Biochemist: The target is ferrous iron transport protein A from Candidatus Methanomassiliicoccus intestinalis: MGDTMLLSMAESGENVEIKRISGKDETRRHLAGMGFIEGQRVTVISELAGGLILEIRGARIAIDRGMANRIVCE

The starting antibody Fv, numbered sequentially along each chain, is: VH: QVQLQESGPGLVKPSETLSLTCAVSGYSINPDDFWGWIRQPPGKGLEWIGSIYGLVRTYYNPSLKSRVTISVDTSKNQFSLKLSSVTAADTAVYYCAGGSLDDKTFLNWGQGTLVTVSS VL: QSVLTQPPSVSAAPGQKVTISCSGSSSNIGNNPVSWYQQLPGTAPKRLIYDDDERESGIPDRFSGSKSGTSATLGITGLQTGDEADYYCGTFDNNTSTVFGGGTKLEIK

Folding the sequences together gives this model.
């Protein structure tokens, strides 16, 4: 039933679950270290011109659109 | 074997809406993919029209000035293009195509269908 | 004007090699996987290379891809007359989704 998207496509207020991080490079490890791992829920707090403000594990984090585009969620 | 096939009128009058459907066979449309439309005017290069990511999230080429609608019908295993207010500049071969959210580029392409805009 | 810049044409003799360049920016080639497409006369584009340097199944190893910074390159060795086609690079742009190069016509002389 659920839809799948890139995190950059989620709207403010949406709560989504991480499915996977695309690619096999250092960026993948970096995002995993910030808490973007399979099964983790994330809430989009706001959208900015260059990225997103998110809530993950009770903390607010900013990521740029390029990193958000590496995150497949539902 | 995944196959995509465009269908729709080959001749459209100026100011009307161009409407195309892409039938997907050998594969069920699912949310892990993206689907899109690309056109190619005779003798020219590829121009991306728009894509739908998963079932509902769309991006469109800014140059088409919001004349584009792309949607998925999972019950028919099809996706579609509507391009409104056409002119002769919209004459092109129209391709449907699909790919995965992981590599984000098109893999499977239809054979293309020529649409001529003429009175 | 295409978002990614390719030379309009390249040419070489049979058996020789060519490279086709594709120049973009950090928001597209620099951050996203690049694919290469072959379009033989009168046919749909066919993906040859994905993920910068991975060949699709059935594509001979004389086709290769590479990427450095914001530029990608398609290499073709052992050129055959059947390689005469238009070649396009394509990728995802972080802001606008799909972008293509303008295409490069390969002539075998």
């Amino acid at each position: 039933m659920g839809d799948t998207m890139l995190l950059s496509m989620a709207e403010s207020g949406e709560n989504v679950e991480i499915k996977r991080i695309s690619g096999k490079d250092e960026t993948r490890r970096h995002l995993a270290g910030m808490g973007f791992i399979e099964g983790q829920r994330v809430t989009v707090i706001s959208e900015l011109a260059g990225g997103l403000i998110l809530e993950i594990r009770g903390a607010r984090i900013a990521i740029d659109r390029g990193m958000a585009n590496r995150i497949v969620c539902e | 074997q995944v196959q995509l096939q465009e269908s729709g009128p080959g001749l459209v009058k100026p100011s009307e809406t161009l409407s195309l459907t892409c039938a997907v066979s050998g594969y069920s449309i699912n949310p892990d993919d993206f689907w899109g439309w690309i056109r190619q005017p005779p003798g020219k290069g590829l121009e991306w029209i728009g894509s739908i990511y998963g079932l509902v999230r769309t991006y469109y080429n800014p140059s088409l000035k919001s004349r584009v609608t792309i949607s998925v019908d999972t019950s028919k295993n099809q996706f579609s293009l509507k391009l409104s207010s056409v002119t002769a500049a919209d004459t092109a071969v129209y391709y449907c195509a699909g790919g995965s959210l992981d590599d984000k580029t098109f893999l499977n392409w239809g054979q293309g269908t020529l649409v001529t805009v003429s009175s | 004007q295409s978002v990614l810049t390719q030379p309009p044409s390249v040419s070489a003799a049979p058996g020789q090699k060519v490279t086709i360049s594709c120049s973009g920016s950090s928001s597209n080639i620099g951050n996203n996987p690049v694919s290469w497409y072959q379009q033989l006369p009168g046919t749909a584009p066919k993906r040859l290379i994905y993920d910068d340097d991975e060949r699709e199944s059935g594509i001979p190893d004389r086709f290769s891809g590479s990427k450095s910074g914001t530029s990608a390159t398609l290499g073709i060795t052992g050129l055959q007359t059947g390689d005469e086609a238009d070649y396009y690079c394509g990728t995802f742009d972080n802001n606008t989704s799909t972008v293509f190069g303008g295409g490069t016509k390969l002539e075998i002389k």

Structural biologist: All structures and outcomes here are computed predictions, not assay measurements.

Biochemist: The first round is light-chain N94D, where the asparagine hydrogen-bonds to target N69. Briefly, what happens to binding?

Structural biologist: It is predicted to improve. The aspartate keeps the N69 bonds, adds a backbone hydrogen bond to target R65 and rests against G66. A negative charge probably suits the neighbourhood of that arginine. This design becomes the parent.

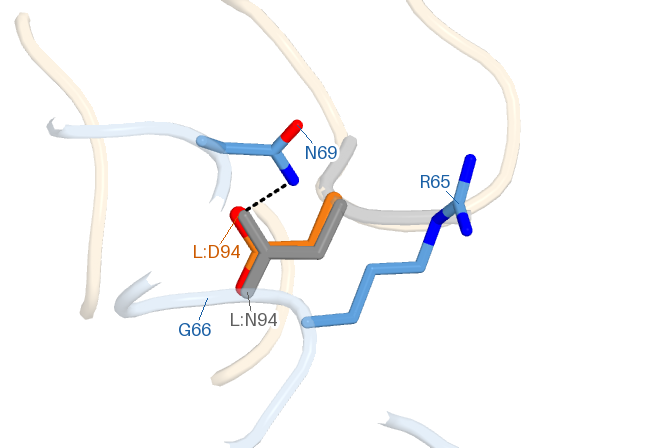
Light-chain N94D is shown with target R65, G66 and N69, with the old side chain gray, the new one orange and target residues blue. Each close-up shows one of several predicted models, with close polar atoms joined by dashes; only those that persist from model to model count as bonds in the text.

Biochemist: Heavy-chain R57 lies against target M5 and M9, bonds to the M9 backbone and pairs with E14. Could R57M give a tighter hold?

Structural biologist: No, the predicted hold is far looser. Methionine keeps only the M9 packing, suggesting that a hydrophobic chain cannot substitute for arginine's charged, hydrogen-bonding tip.

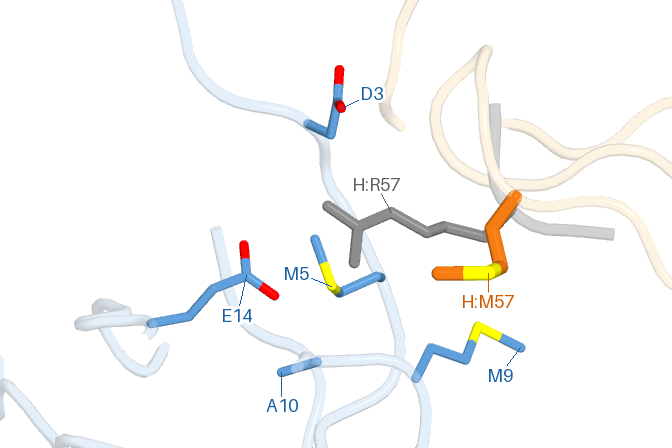
Heavy-chain R57M is shown with target M5, M9 and E14.

Biochemist: Would you expect heavy-chain P31E, G54R and D102E with light-chain D51G to help? P31 touches target D3 and T4, which G54 only grazes; D102 pairs with target R20, and D51 brushes K24.

Structural biologist: No, they should greatly hinder engagement. E31 meets target G2 and D3, and R54 reaches M5 and E14, but E102 hardly reaches R20 and G51 has no lasting contact. Heavy-chain D32 also loses its salt bridges to target K19 and R20. Disruption along that basic patch may contribute, though no replacement is isolated.

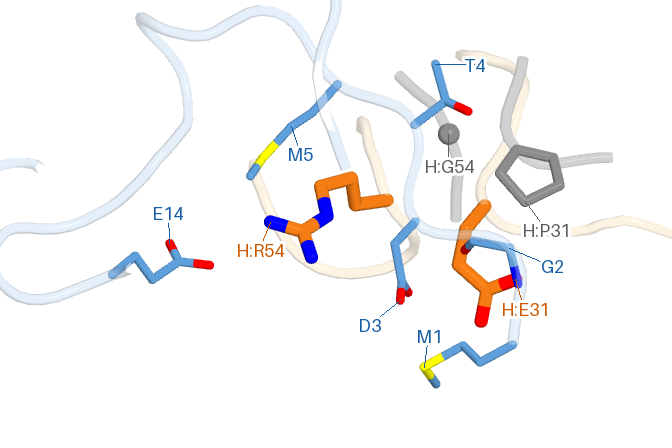
Heavy-chain P31E and G54R are shown with target G2, D3, M5 and E14.

Biochemist: What does heavy-chain D102N, removing the charge that pairs with target R20, do to binding?

Structural biologist: Essentially nothing, by prediction. Asparagine hydrogen-bonds to R20, which apparently serves about as well. The parent stays.

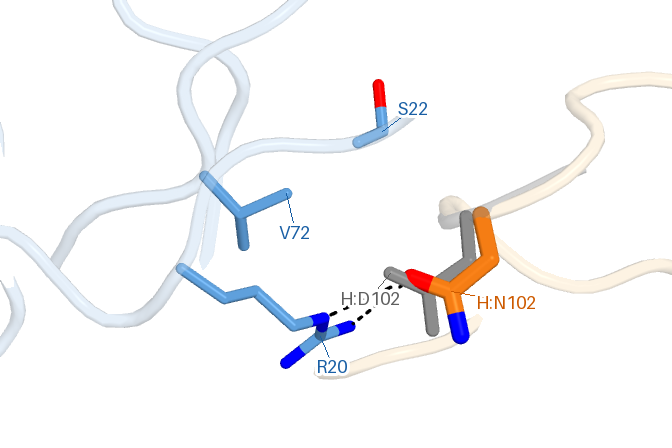
Heavy-chain D102N is shown with target R20, S22 and V72.

Biochemist: Could heavy-chain D102W, trading that same salt bridge for a large ring, tighten the hold?

Structural biologist: No, the modelled hold stays similar. Tryptophan covers target K19, R20 and V72, while heavy-chain D32 loses both salt bridges. New packing may offset lost charge pairing. The parent keeps aspartate.

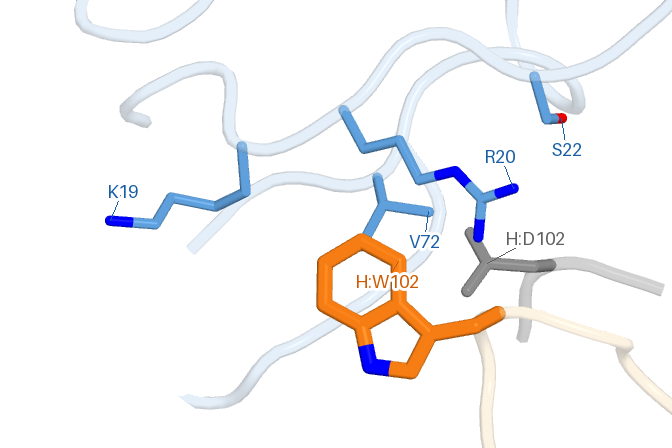
Heavy-chain D102W is shown with target K19, R20 and V72.

Biochemist: Would heavy-chain P31N, R57K and Y59F with light-chain F92H help? On the target, the proline touches D3 and T4, the arginine M5, M9 and E14, the tyrosine M9 and R65, and the phenylalanine L6 and N69.

Structural biologist: No, they should hinder engagement. N31 hydrogen-bonds to target G2 and T4, and F59 keeps M9, but K57 and H92 merely skim that methionine. Light-chain D94 also loses its backbone bonds. Losing the arginine is a plausible cause, given R57M, but any of the four could contribute.

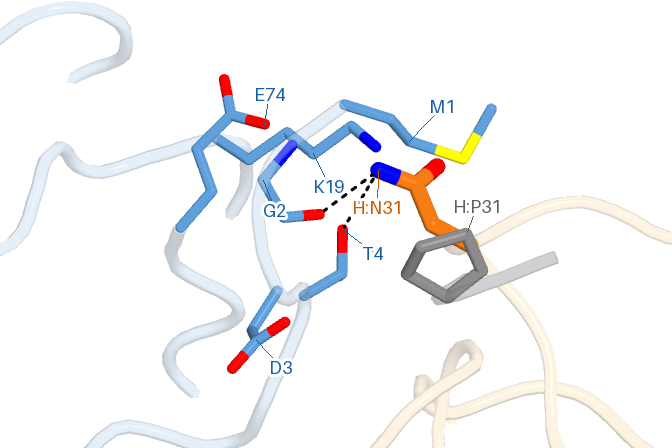
Heavy-chain P31N is shown with target G2, D3 and T4.

Biochemist: Heavy-chain D32 forms salt bridges with target K19 and R20. How does D32L affect binding?

Structural biologist: It severely impairs predicted binding. Leucine settles against target T4, and heavy-chain L55 loses target D3. A greasy side chain probably fits poorly beside the basic patch. The lost bridges seem an incomplete explanation, since D102W loses them too without a net penalty.

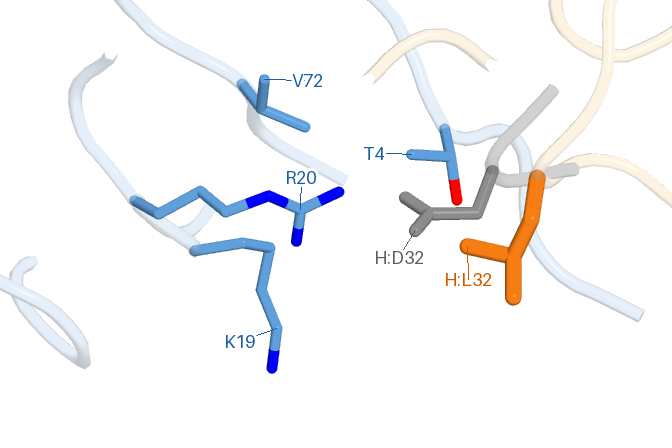
Heavy-chain D32L is shown with target T4, K19 and R20.

Biochemist: Could heavy-chain D32Q, L55R and L101V with light-chain D52Y give a tighter hold? D32 has those bridges, L55 contacts target D3, L101 sits on target T4, M5 and V72, and D52 has no stable partner.

Structural biologist: No, the computed hold is similar, so the parent stands. Q32 loses the bridges, V101 loses target M5 and Y52 stays unengaged, while R55 gains a salt bridge to target D3. That gain may compensate, or polar glutamine may be better tolerated than leucine at heavy-chain 32.

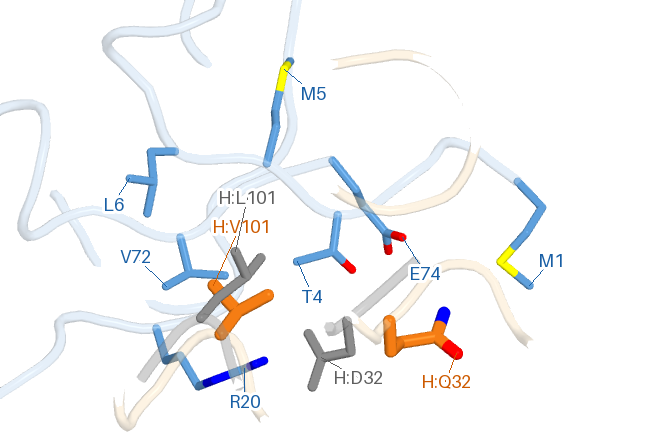
Heavy-chain L101V and D32Q are shown with target T4, M5, R20 and V72.

Biochemist: Would you expect heavy-chain Y53F and L101I with light-chain P33G and T96F to help? Y53 touches target M9 and L101 touches T4, M5 and V72; neither light-chain residue makes a consistent contact.

Structural biologist: Yes, they should help, and all four enter the parent. F53 keeps target M9, I101 adds L6, G33 grazes R70, and F96 now lies against S8 and M9. Fuller hydrophobic coverage around target L6 and M9 is a likely reason, though the credit belongs to the set.

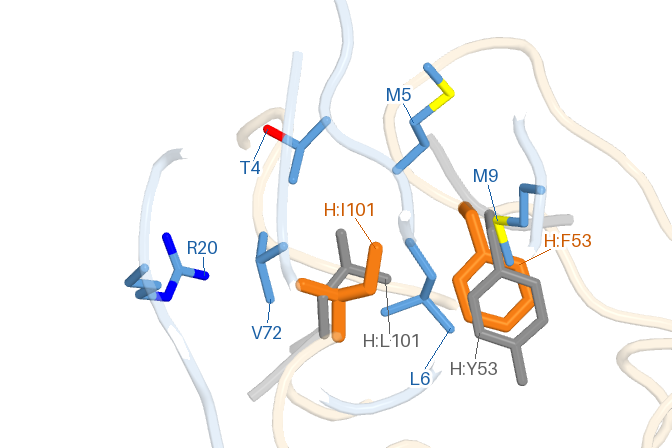
Heavy-chain L101I and Y53F are shown with target M5, L6, M9 and V72.

Biochemist: What about heavy-chain V56R and Y59K with light-chain F92L and F96K? On the target, the valine brushes D3, the tyrosine meets M9, and the phenylalanines cover L6 and N69, and S8 and M9, respectively.

Structural biologist: Predicted binding falls sharply. R56 engages target D3, but K59 and L92 scarcely reach their partners. K96 stays on target S8 and M9 while bringing its positive charge near R65. That repulsion, and charges replacing rings around the methionine, may explain the loss.

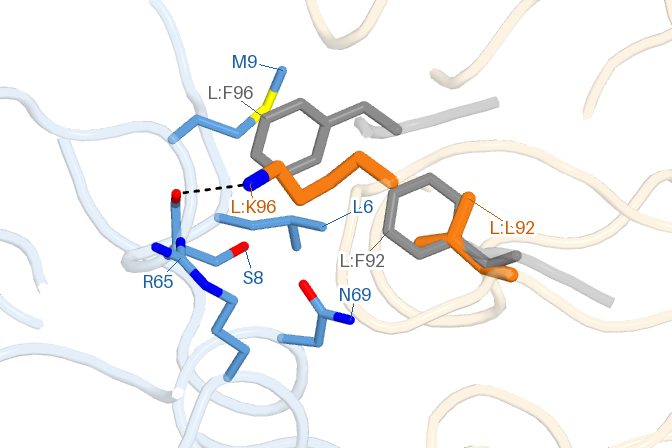
Light-chain F96K and F92L are shown with target L6, S8, M9, R65 and N69.

Biochemist: Could light-chain F92L with S97A tighten the hold? F92 rests on target L6 and N69, while S97 has no regular contact.

Structural biologist: Yes, the predicted hold is tighter, and both join the parent. L92 only grazes target L6 and A97 stays unengaged, so their own contacts don't explain it. Light-chain N31 and N32 gain contacts with target N69, perhaps because the loops settle differently.

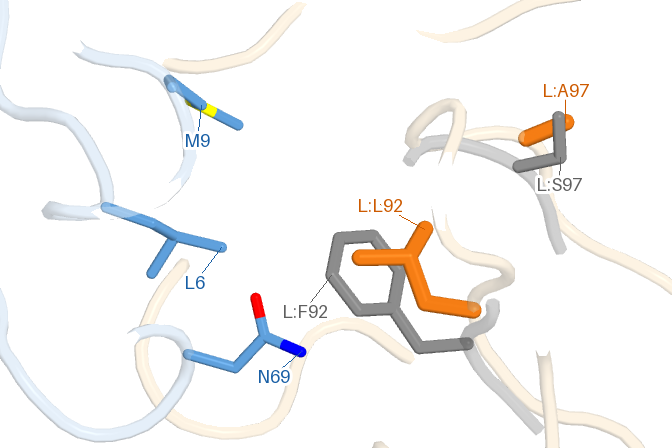
Light-chain F92L and S97A are shown with target L6, M9 and N69.

Biochemist: Would heavy-chain D102K with K104G help engagement? D102 pairs with target R20 and touches S22; K104 touches target L6, bonds to the N69 backbone and sits near R70.

Structural biologist: No, they should hinder it. K102 makes only glancing contact, and G104 loses the target. Placing a positive charge beside target R20 is plausibly unfavourable, although glycine might also loosen the loop.

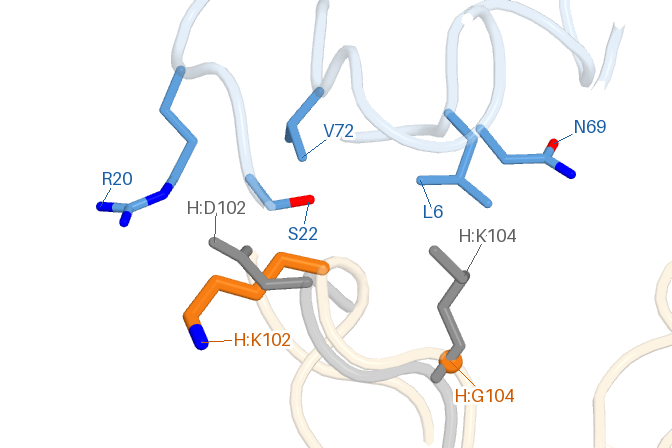
Heavy-chain D102K and K104G are shown with target L6, R20, S22 and N69.

Biochemist: Heavy-chain P31 now makes a backbone bond to target T4, and K104 has those L6 and N69 contacts. Briefly, P31S with K104P?

Structural biologist: No clear effect on predicted binding, so neither is kept. S31 adds a side-chain bond to target T4 and touches G2, while P104 disengages. Either the lysine is dispensable or the serine makes up for it.

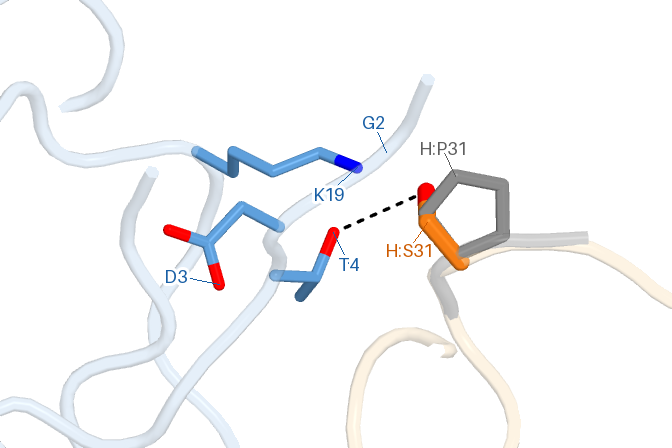
Heavy-chain P31S is shown with target G2, D3 and T4.

Biochemist: Could heavy-chain G54N, L55K and Y59K with light-chain F96D give a tighter hold? G54 skims target D3, L55 bonds to it, Y59 meets target M9, and F96 covers target L6, S8 and M9.

Structural biologist: No, the modelled hold is much looser. N54 picks up target D3 and T4, but both lysines lack steady partners. D96 bonds to target S8 and still touches M9, yet loses L6. Charges again replace rings around M9, a likely cost that this round cannot isolate.

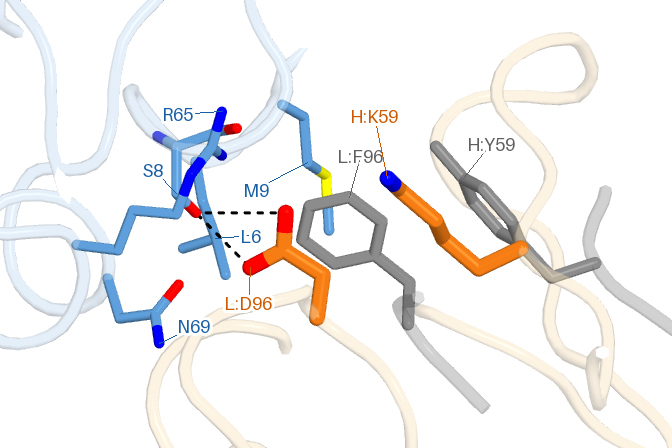
Light-chain F96D and heavy-chain Y59K are shown with target L6, S8 and M9.

Biochemist: Would you expect heavy-chain R57L with light-chain D51A to help? In this parent, R57 rests on target M5, and D51 forms salt bridges with target K24 and R70.

Structural biologist: No, they should hinder engagement badly. L57 still touches target M5, but A51 loses its partners, and heavy-chain L55 and V56 lose their backbone bonds to target D3. The missing bridges probably matter, though R57M shows that removing the arginine alone can be costly.

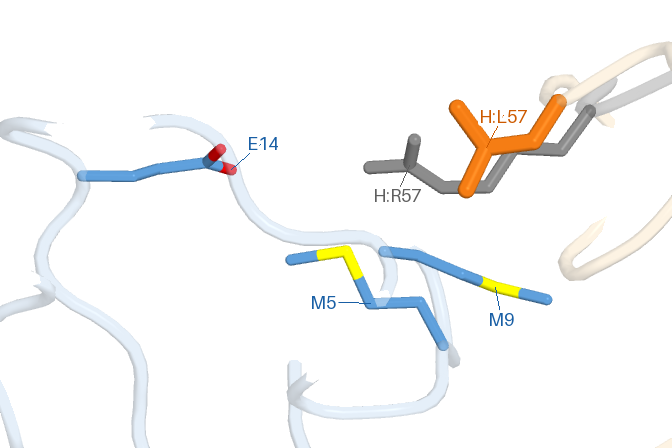
Heavy-chain R57L is shown with target M5, M9 and E14.

Biochemist: Which design comes out best?

Structural biologist: The one carrying heavy-chain Y53F and L101I with light-chain P33G, F92L, N94D, T96F and S97A. It is predicted to bind far better than the start, with a confidently modelled interface.

Its sequence is: VH: QVQLQESGPGLVKPSETLSLTCAVSGYSINPDDFWGWIRQPPGKGLEWIGSIFGLVRTYYNPSLKSRVTISVDTSKNQFSLKLSSVTAADTAVYYCAGGSIDDKTFLNWGQGTLVTVSS VL: QSVLTQPPSVSAAPGQKVTISCSGSSSNIGNNGVSWYQQLPGTAPKRLIYDDDERESGIPDRFSGSKSGTSATLGITGLQTGDEADYYCGTLDDNFATVFGGGTKLEIK

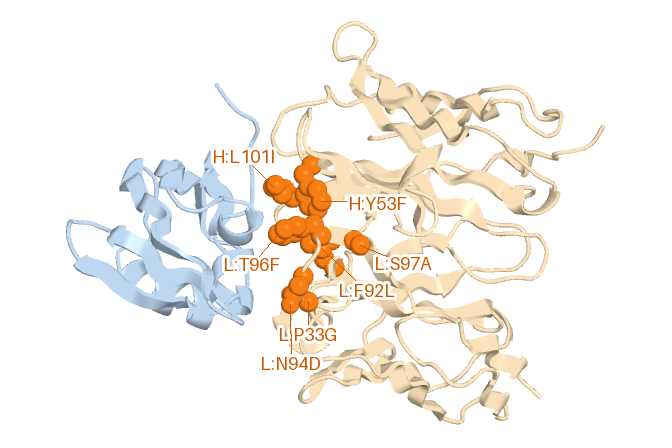
The final complex is shown with the target pale blue, the binder pale orange and side chains that differ from the start as orange spheres.

Biochemist: So what does this target want from a binder?

Structural biologist: The predictions favor a hydrophobic centre with acidic edges. Heavy-chain F53, Y59 and I101 and light-chain F96 cover the patch around target L6 and M9. Around it, heavy-chain D32 pairs with target K19 and R20, light-chain D51 with target K24 and R70, and light-chain D94, the only gain traced to a single replacement, with target R65.

They also favor keeping heavy-chain R57, although its final contacts don't fully explain why. Heavy-chain 102 accepts aspartate, asparagine or tryptophan, and light-chain 92 needs no ring. Avoid leucine at heavy-chain 32 and, judging from combined replacements, charges in place of the rings around target M9 or lysine facing target R20.